Substitutions in a nanobody against a Campylobacter tetratricopeptide repeat protein

The nanobody covers a largely helical face of this Campylobacter tetratricopeptide repeat protein, where tyrosines, leucines and valines lie among asparagines and charged side chains. All three binding loops (CDR1, CDR2 and CDR3) and part of the framework meet this surface. Every structure and every statement about binding here comes from computation, with no experimental measurement behind it.

Target sequence: QKACDGGNALGCYNLGVLYAKGQGVRQDYQKAAQLYQKACDGGNALGCYNLGVLYAKGQGVRQDYQKAAQLYQKACDGGNAVGCYNLGVLYKNSQSFSTAKQYYGKACDLGLQLGCDGYRKLNERGVN

Starting nanobody: QVQLVESGGGLVQPGGSLRLSCAASRSPIDDNLAGWYRQAPGKERESVASHITFGLTDYADSVKGRFTISRDNAKNTVYLQMNSLKPEDTAVYYCTTVDPATNRESWGQGTQVTVSS

Co-folded model of the target and the binder:
């Protein structure tokens, strides 16, 4: 908790991981979510991503896929390639193929091969 | 680094079923993106299934409705249930994971699936 008290986004993220996994503390997903929120608000893309996962799973928070998508967007904008890829899958599953291709492309540009593969498949099928 | 070992491949007749397993070791994969790729001889490698979050999966069109990806975090294992198998499903199947904190991809050695009468 003290690593996070100064508003340090990385410290809040690291403490959130400890609570999510119960490492040195009793596992507490509600506390992890609060800490990830602080990390995300402080600009830590992994905090945004991990909070998005908690909302997608309904762990420590009420399950909310729309909130998870918003958090994946923040993570993607902050350079988290997996967040970009997750958005690509969400949009593909919603049949928003052009938007899916855009996010797969961002994931690819950030170095995730799954994004490159997703982009290529949609491009080969004529999706603009 | 996560180590991935696939098993469960083999020879099966058209219409049959197989269940592939991907045992992970050296690190937990419960927060990782997990997936299956396949590569048939002379073809490009293609993504078959990915498991992003609870209830969110993605499948290649050619396997949708026939294949199901799942995972058991207590066993640190990812599964691919393959039903209604067709000769065109013949390929080497690879398990993959991605650590979202580092974008590091891990790949297994592959397991052969052959669908033939």
């Amino acid at each position: 908790q003290k690593a996070c008290d100064g508003g340090n986004a990385l410290g809040c993220y690291n403490l959130g991981v400890l609570y999510a996994k119960g490492q040195g503390v009793r596992q507490d997903y509600q506390k992890a979510a609060q800490l990830y929120q602080k990390a995300c608000d402080g600009g830590n893309a992994l905090g945004c991503y991990n909070l998005g996962v908690l909302y997608a799973k309904g762990q420590g928070v009420r399950q909310d896929y729309q909130k998870a998508a918003q958090l994946y967007q923040k993570a993607c904008d902050g350079g988290n390639a997996v967040g970009c890829y997750n958005l690509g899958v969400l949009y593909k599953n919603s049949q928003s193929f052009s938007t899916a291709k855009q996010y797969y492309g961002k994931a690819c540009d950030l170095g995730l091969q799954l994004g490159c593969d997703g982009y290529r498949k949609l491009n080969e099928r004529g999706v603009n | 680094q996560v180590q991935l070992v696939e098993s469960g491949g083999g020879l099966v007749q058209p219409g049959g079923s197989l269940r592939l397993s991907c045992a992970a070791s050296r690190s937990p994969i419960d927060d990782n993106l997990a997936g299956w790729y396949r590569q048939a001889p002379g073809k490009e490698r293609e993504s078959v299934a990915s498991h992003i979050t609870f209830g969110l999966t993605d499948y290649a069109d050619s396997v949708k409705g026939r294949f199901t990806i799942s995972r058991d975090n207590a066993k640190n294992t990812v599964y691919l249930q393959m039903n209604s198998l067709k000769p065109e499903d013949t390929a080497v199947y690879y398990c993959t994971t991605v650590d979202p904190a580092t974008n590091r991809e891990s790949w297994g050695q592959g397991t052969q699936v052959t669908v033939s009468s």

Numbering is sequential along each chain and follows no antibody scheme. Each design is built from, and compared with, the parent, meaning the best design so far. Substitutions are always in the binder, and the residues they touch are the target's.

1. What does p.Leu56Trp do in CDR2, where the leucine rests against target Leu90? Result: Predicted affinity is essentially unchanged, and the parent stays. Tryptophan keeps Leu90 and reaches Asn93, while binder Ile52 loses touch with target Asn86. The site seems to accept a large ring without rewarding it.

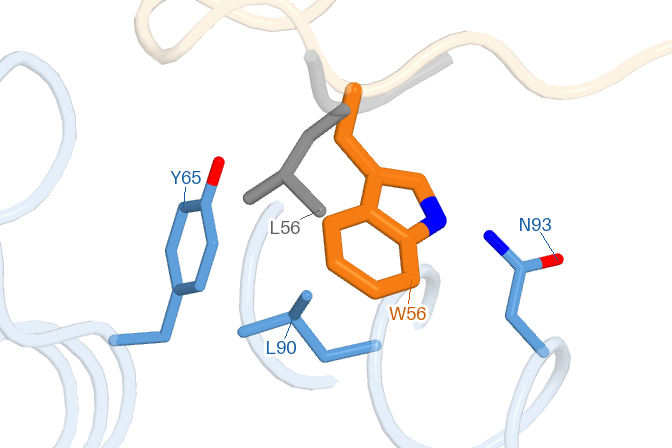
The p.Leu56Trp substitution near target Tyr65, Leu90 and Asn93, with the old side chain gray, the new one orange and target residues blue. Throughout, dashed lines are the polar contacts of just the one model drawn; some don't hold up in repeat predictions, and the text doesn't count them.

2. How does p.Leu33Ile fare together with p.Glu105Arg? In CDR1, Leu33 lies against target Val82 and Tyr85; in CDR3, Glu105 touches Leu112 and hydrogen-bonds to the Gln113 backbone. Result: Predicted affinity falls, so neither is kept. Isoleucine retains both partners and adds Leu114, whereas arginine trades the glutamate's contacts for Leu114 alone. The lost hydrogen bond may matter, but this design cannot separate the substitutions.

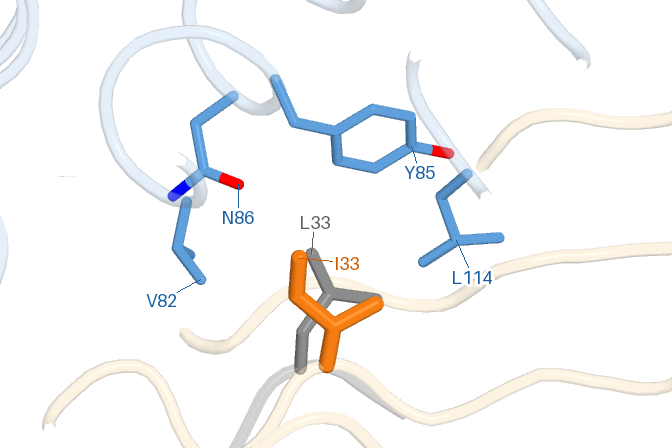
The p.Leu33Ile substitution among target Val82, Tyr85, Asn86 and Leu114.

3. What follows from pairing p.Phe54Leu with p.Glu105Trp? Phe54 in CDR2 leans on target Lys57, and Glu105 meets Leu112 and the Gln113 backbone. Result: The pair has lower predicted affinity and is dropped. Leu54 finds no stable partner, and Trp105 lies across Leu112, Gln113 and Leu114 without the hydrogen bond. Again that bond is a possible cause, though either substitution could be responsible.

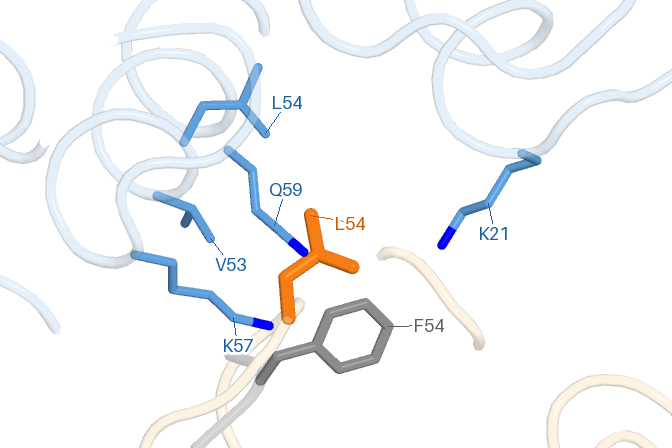
The p.Phe54Leu substitution near target Val53, Lys57 and Gln59, with the old binder laid onto the new pose.

4. Does side-chain length matter in p.Asp31Glu, given that this CDR1 aspartate forms salt bridges with target Lys21 and Lys57? Result: Predicted affinity holds about level, and the parent is retained. Glutamate only grazes Lys21. The salt bridges probably contribute little, as is common for ion pairs exposed to water.

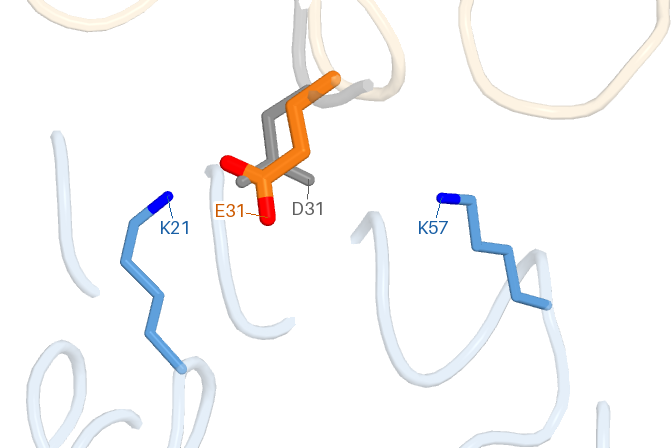
The p.Asp31Glu substitution beside target Lys21 and Lys57.

5. What happens when p.Phe54Asp puts a small acid in place of the ring that rests on target Lys57? Result: Predicted affinity rises, and this design becomes the parent. Asp54 has no persistent contact in this model, but binder Thr53 now lies against Lys57, the backbone of binder Gly55 hydrogen-bonds to target Tyr65, and binder Ser50 settles against target Tyr85. The gain may come from a better-seated loop, perhaps helped by negative charge near the lysine.

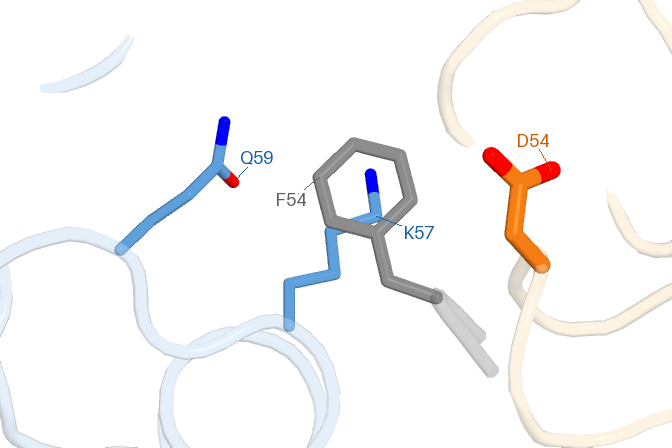
The p.Phe54Asp substitution near target Lys57 and Gln59.

6. How does CDR3 respond to p.Pro100Arg? The proline sits against target Tyr49 and Val82, with a backbone hydrogen bond to Asn80. Result: Predicted affinity falls sharply, and the proline stays. Arginine keeps Tyr49 and Asn80 and hydrogen-bonds to Asn50, but leaves Val82; binder Asp31 also loses its salt bridge to target Lys21. A long, charged side chain seems poorly suited to this compact, largely nonpolar spot.

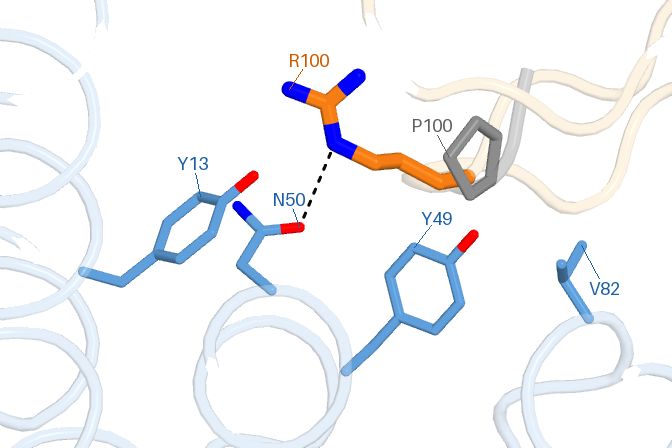
The p.Pro100Arg substitution among target Tyr13, Tyr49, Asn50 and Val82.

7. What is the effect of p.Ser50Leu in CDR2, where the serine touches and hydrogen-bonds to target Tyr85? Result: Predicted affinity is lower, so serine remains. Leucine contacts Tyr85 and Leu114 but cannot make the hydrogen bond. Binder Leu33 loses target Leu114, and binder Ser47 loses its backbone bond to target Lys121, suggesting that the extra bulk also disturbs neighbours.

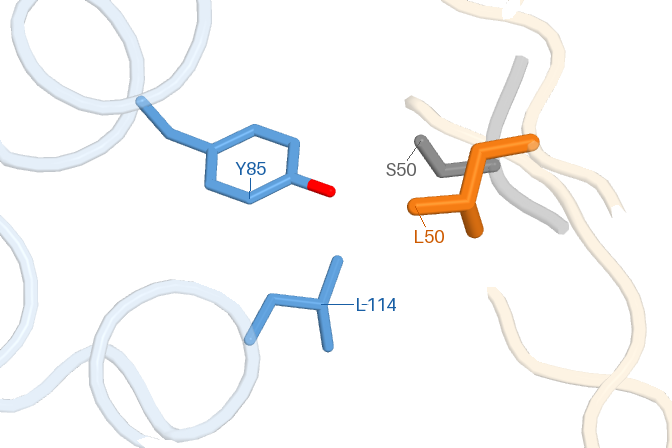
The p.Ser50Leu substitution beside target Tyr85 and Leu114.

8. What does p.Leu33Ile do alone, in a parent whose leucine touches target Val82, Tyr85 and Leu114? Result: The new design has higher predicted affinity and takes over as parent. Isoleucine keeps the same partners. Binder Ile52 gains target Tyr85, and binder Thr53 hydrogen-bonds to target Tyr49 and, through backbone, to Lys57, although the Gly55 bond from design 5 goes. Branching nearer the backbone may fit the patch better and reposition CDR2. This also points toward p.Glu105Arg as the liability in design 2, though the parents differ.

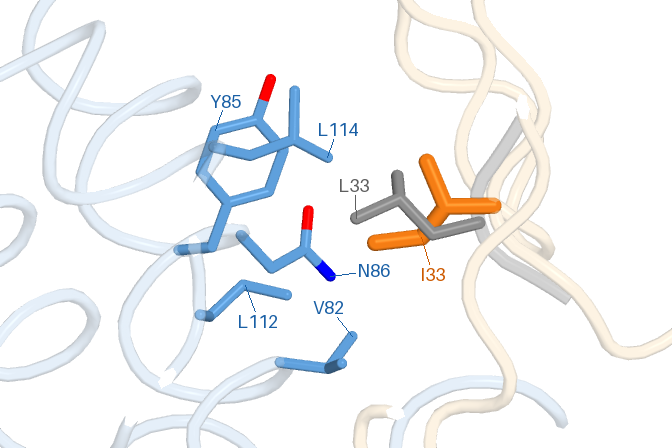
The p.Leu33Ile substitution among target Val82, Tyr85, Asn86, Leu112 and Leu114.

9. What comes of combining p.Pro100Ala and p.Ala101Asn in CDR3? Pro100 contacts target Tyr49, Val82 and Asn80, while Ala101 touches Leu46. Result: Predicted affinity falls, and both are set aside. Ala100 keeps Tyr49 and Val82 but lacks the backbone bond to Asn80; Asn101 keeps Leu46 and hydrogen-bonds to Tyr13. Binder Asp54, which in the parent now hydrogen-bonds to target Asn86, loses that bond. These losses may outweigh the gain, but neither substitution can be singled out.

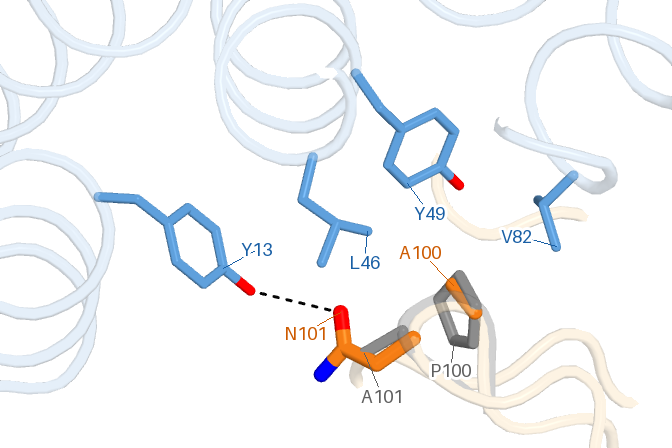
The p.Pro100Ala and p.Ala101Asn substitutions near target Tyr13, Leu46, Tyr49 and Val82.

10. And if p.Pro100Ala is paired with p.Ile52Leu? Ile52 in CDR2 lies against target Tyr85, Asn86 and Val89, and Pro100 has the contacts just described. Result: Predicted affinity is higher, and both substitutions pass into the parent. Leu52 keeps the isoleucine's partners, and Ala100 again holds Tyr49 and Val82 without the Asn80 bond. Binder Asn103 loses a hydrogen bond to the target Leu110 backbone. The contacts do not explain the gain, and the credit belongs to the pair.

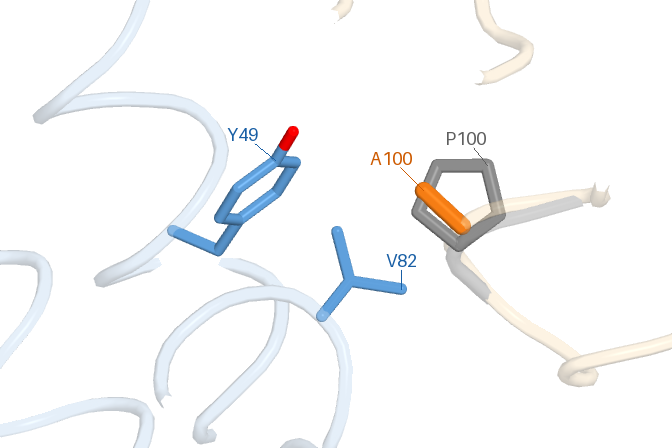
The p.Pro100Ala substitution beside target Tyr49 and Val82.

11. What happens when p.Leu56Gly removes the side chain that now covers target Val89 and Leu90? Result: Predicted affinity falls, and leucine is retained. Glycine makes no lasting contact, and binder Asp54 loses its bond to target Asn86. The change probably uncovers a nonpolar patch and loosens CDR2.

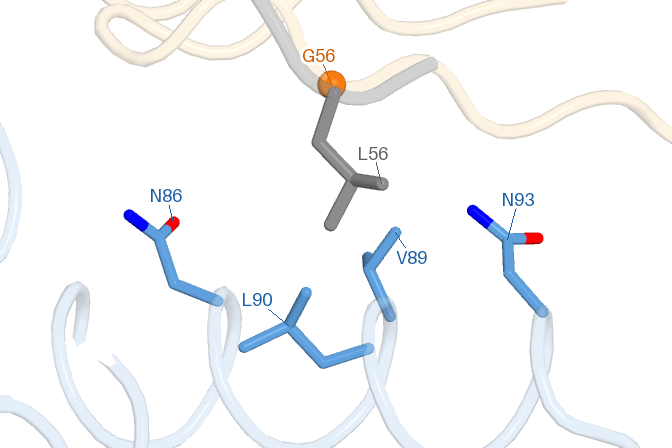
The p.Leu56Gly substitution near target Asn86, Val89, Leu90 and Asn93.

12. How do p.Ser50Val and p.Leu56Phe act together, replacing the hydrogen bond to target Tyr85 and the leucine over Val89 and Leu90? Result: Lower predicted affinity leaves the parent in place. Val50 only brushes Tyr85 and Leu114, and Phe56 touches Val89 and Asn93 but not Leu90. Binder Asp54, Thr57 and Asp58 lose hydrogen bonds to target Asn86, Asn93 and Tyr104, respectively. Either substitution could be unsettling the loop.

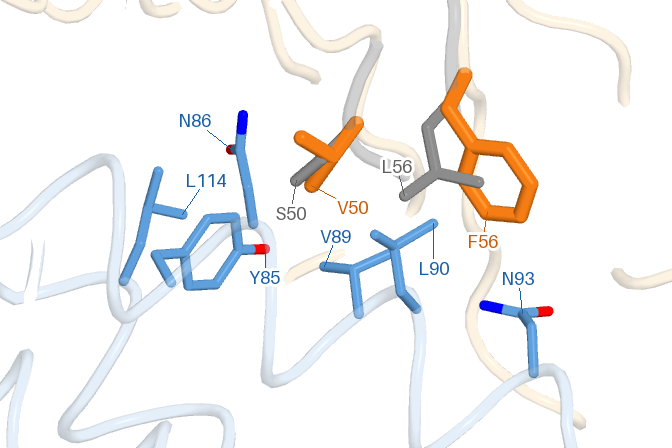
The p.Leu56Phe and p.Ser50Val substitutions among target Tyr85, Asn86, Val89, Leu90, Asn93 and Leu114.

13. What about p.Leu56Tyr with p.Ala100Met, where the leucine covers target Val89 and Leu90 and the alanine meets Tyr49 and Val82? Result: Predicted affinity is far lower, and neither is carried forward. Both new residues keep the old partners, and Tyr56 adds a hydrogen bond to Asn93, yet the same CDR2 bonds vanish as in design 12. Since position 56 tolerates tryptophan in an earlier parent and position 100 fares badly with arginine, crowding by methionine is a plausible but unproven cause.

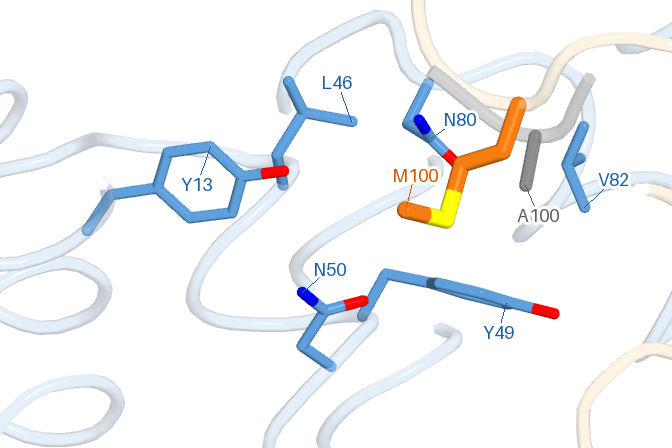
The p.Ala100Met substitution among target Tyr13, Leu46, Tyr49, Asn50, Asn80 and Val82.

14. How does p.Ser50Glu compare with the serine that hydrogen-bonds to target Tyr85? Result: Predicted affinity falls, so the parent stands. Glutamate lies against Leu114 and makes no bond to Tyr85. Binder Glu46 loses its salt bridge to target Lys121, and binder Asp58 its bond to target Tyr104. As leucine also does worse here, the site appears to need small size along with a hydrogen-bonding group.

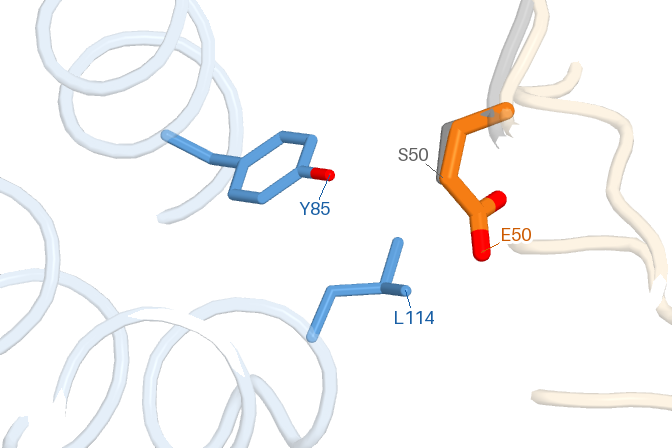
The p.Ser50Glu substitution beside target Tyr85 and Leu114.

15. What changes with p.Leu52Thr, where the leucine nestles against target Tyr85, Asn86 and Val89? Result: Predicted affinity is lower, and leucine stays. Threonine reaches the same residues, but the bond from binder Asp54 to target Asn86 disappears. A smaller, more polar side chain probably fills this space less well.

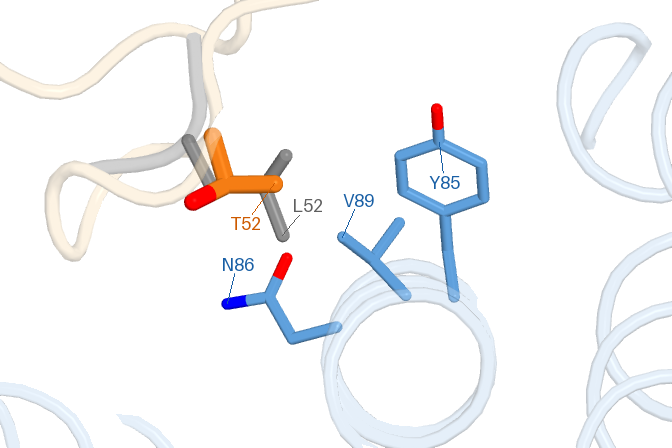
The p.Leu52Thr substitution against target Tyr85, Asn86 and Val89.

16. What does a negative charge do in p.Ala101Asp, at the alanine touching target Leu46? Result: There is no clear change in predicted affinity, and alanine is kept. Aspartate retains Leu46 and hydrogen-bonds to Tyr13. The cost of drawing a charged group out of water may cancel the benefit of that bond.

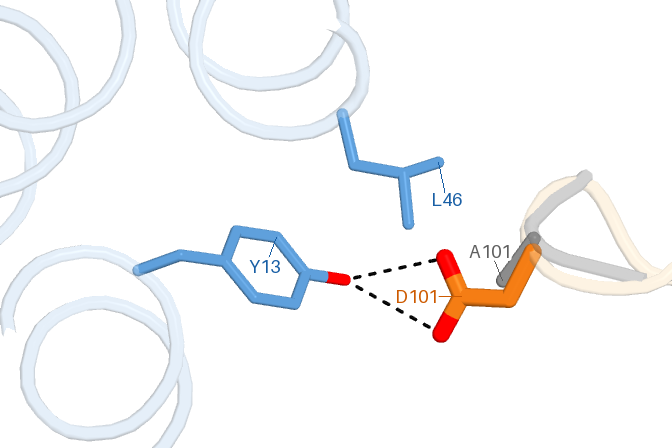
The p.Ala101Asp substitution beside target Tyr13 and Leu46.

17. How does CDR2 take p.Leu56Asn with p.Thr57Ser? Leu56 covers target Val89 and Leu90, and the Thr57 backbone hydrogen-bonds to Asn93. Result: Predicted affinity falls, and the parent is unchanged. Ser57 preserves the backbone bond, but Asn56 scarcely reaches the leucine's partners, and binder Asp54 again loses target Asn86. The resemblance to design 11 suggests lost nonpolar contact at position 56, although the serine may contribute.

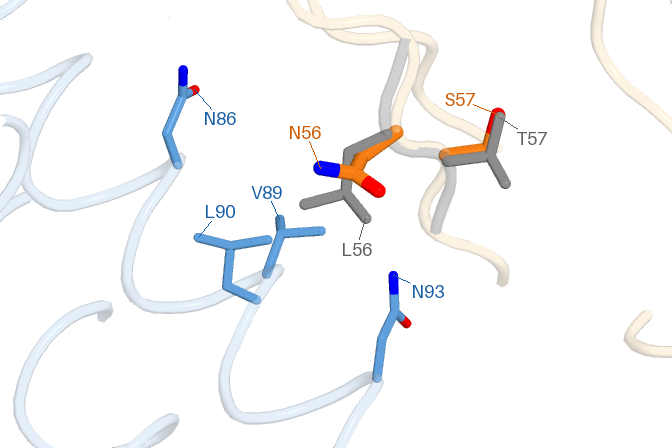
The p.Leu56Asn and p.Thr57Ser substitutions near target Asn86, Val89, Leu90 and Asn93.

18. What follows from p.Asp54Pro with p.Val98Leu? In this parent, Asp54 rests against target Val53 and Ala56 and hydrogen-bonds to Tyr72 and Asn86, while Val98 in CDR3 lightly touches Leu112 and Leu114. Result: Predicted affinity falls steeply, and both are discarded. Pro54 touches only Lys57, and Leu98 settles on Leu112. Binder Ile33 loses target Leu114, and binder Glu46 its salt bridge to target Lys121. Losing the aspartate's hydrogen bonds is a likely cause, though the substitutions are not tested apart.

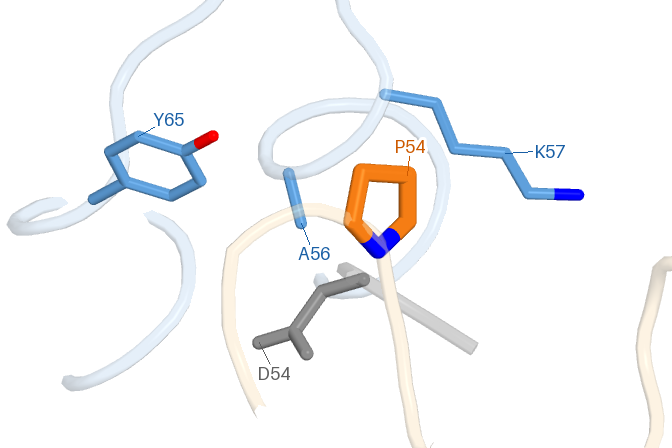
The p.Asp54Pro substitution near target Ala56, Lys57 and Tyr65, with the old binder laid onto the new pose.

The best design overall is design 10, carrying p.Leu33Ile, p.Ile52Leu, p.Phe54Asp and p.Pro100Ala. Its predicted affinity is far higher than that of the starting nanobody, and its interface is modelled with confidence.

Final nanobody: QVQLVESGGGLVQPGGSLRLSCAASRSPIDDNIAGWYRQAPGKERESVASHLTDGLTDYADSVKGRFTISRDNAKNTVYLQMNSLKPEDTAVYYCTTVDAATNRESWGQGTQVTVSS

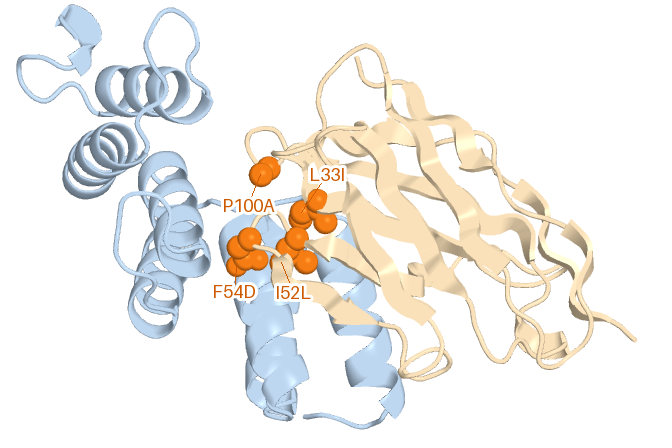
The whole final complex, with the target pale blue, the binder pale orange and side chains that differ from the start shown as orange spheres.

So what does this target want from a binder? The predictions favor medium-sized aliphatic side chains over its central patch: binder Ile33 against target Val82, Tyr85 and Leu114, Leu52 against Tyr85, Asn86 and Val89, and Leu56 over Val89 and Leu90. They favor a compact residue at binder position 100, facing target Tyr49 and Val82.

Small polar side chains are favored where they can hydrogen-bond: binder Ser50 to target Tyr85, and binder Asp54 to target Tyr72 and Asn86. The Asn86 bond is missing from many designs with lower predicted affinity and may signal a well-seated CDR2. Framework contacts, including binder Tyr37 with target Asp117 and binder Glu46 with target Lys121, complete the modelled interface but are not tested directly.

The predictions argue against larger residues at binder position 50, long ones at 100, and small or polar ones at 52 and 56, and more tentatively against replacing Glu105. Positions 31 and 101 tolerate the acidic substitutions tried, and an added contact does not by itself mean higher predicted affinity.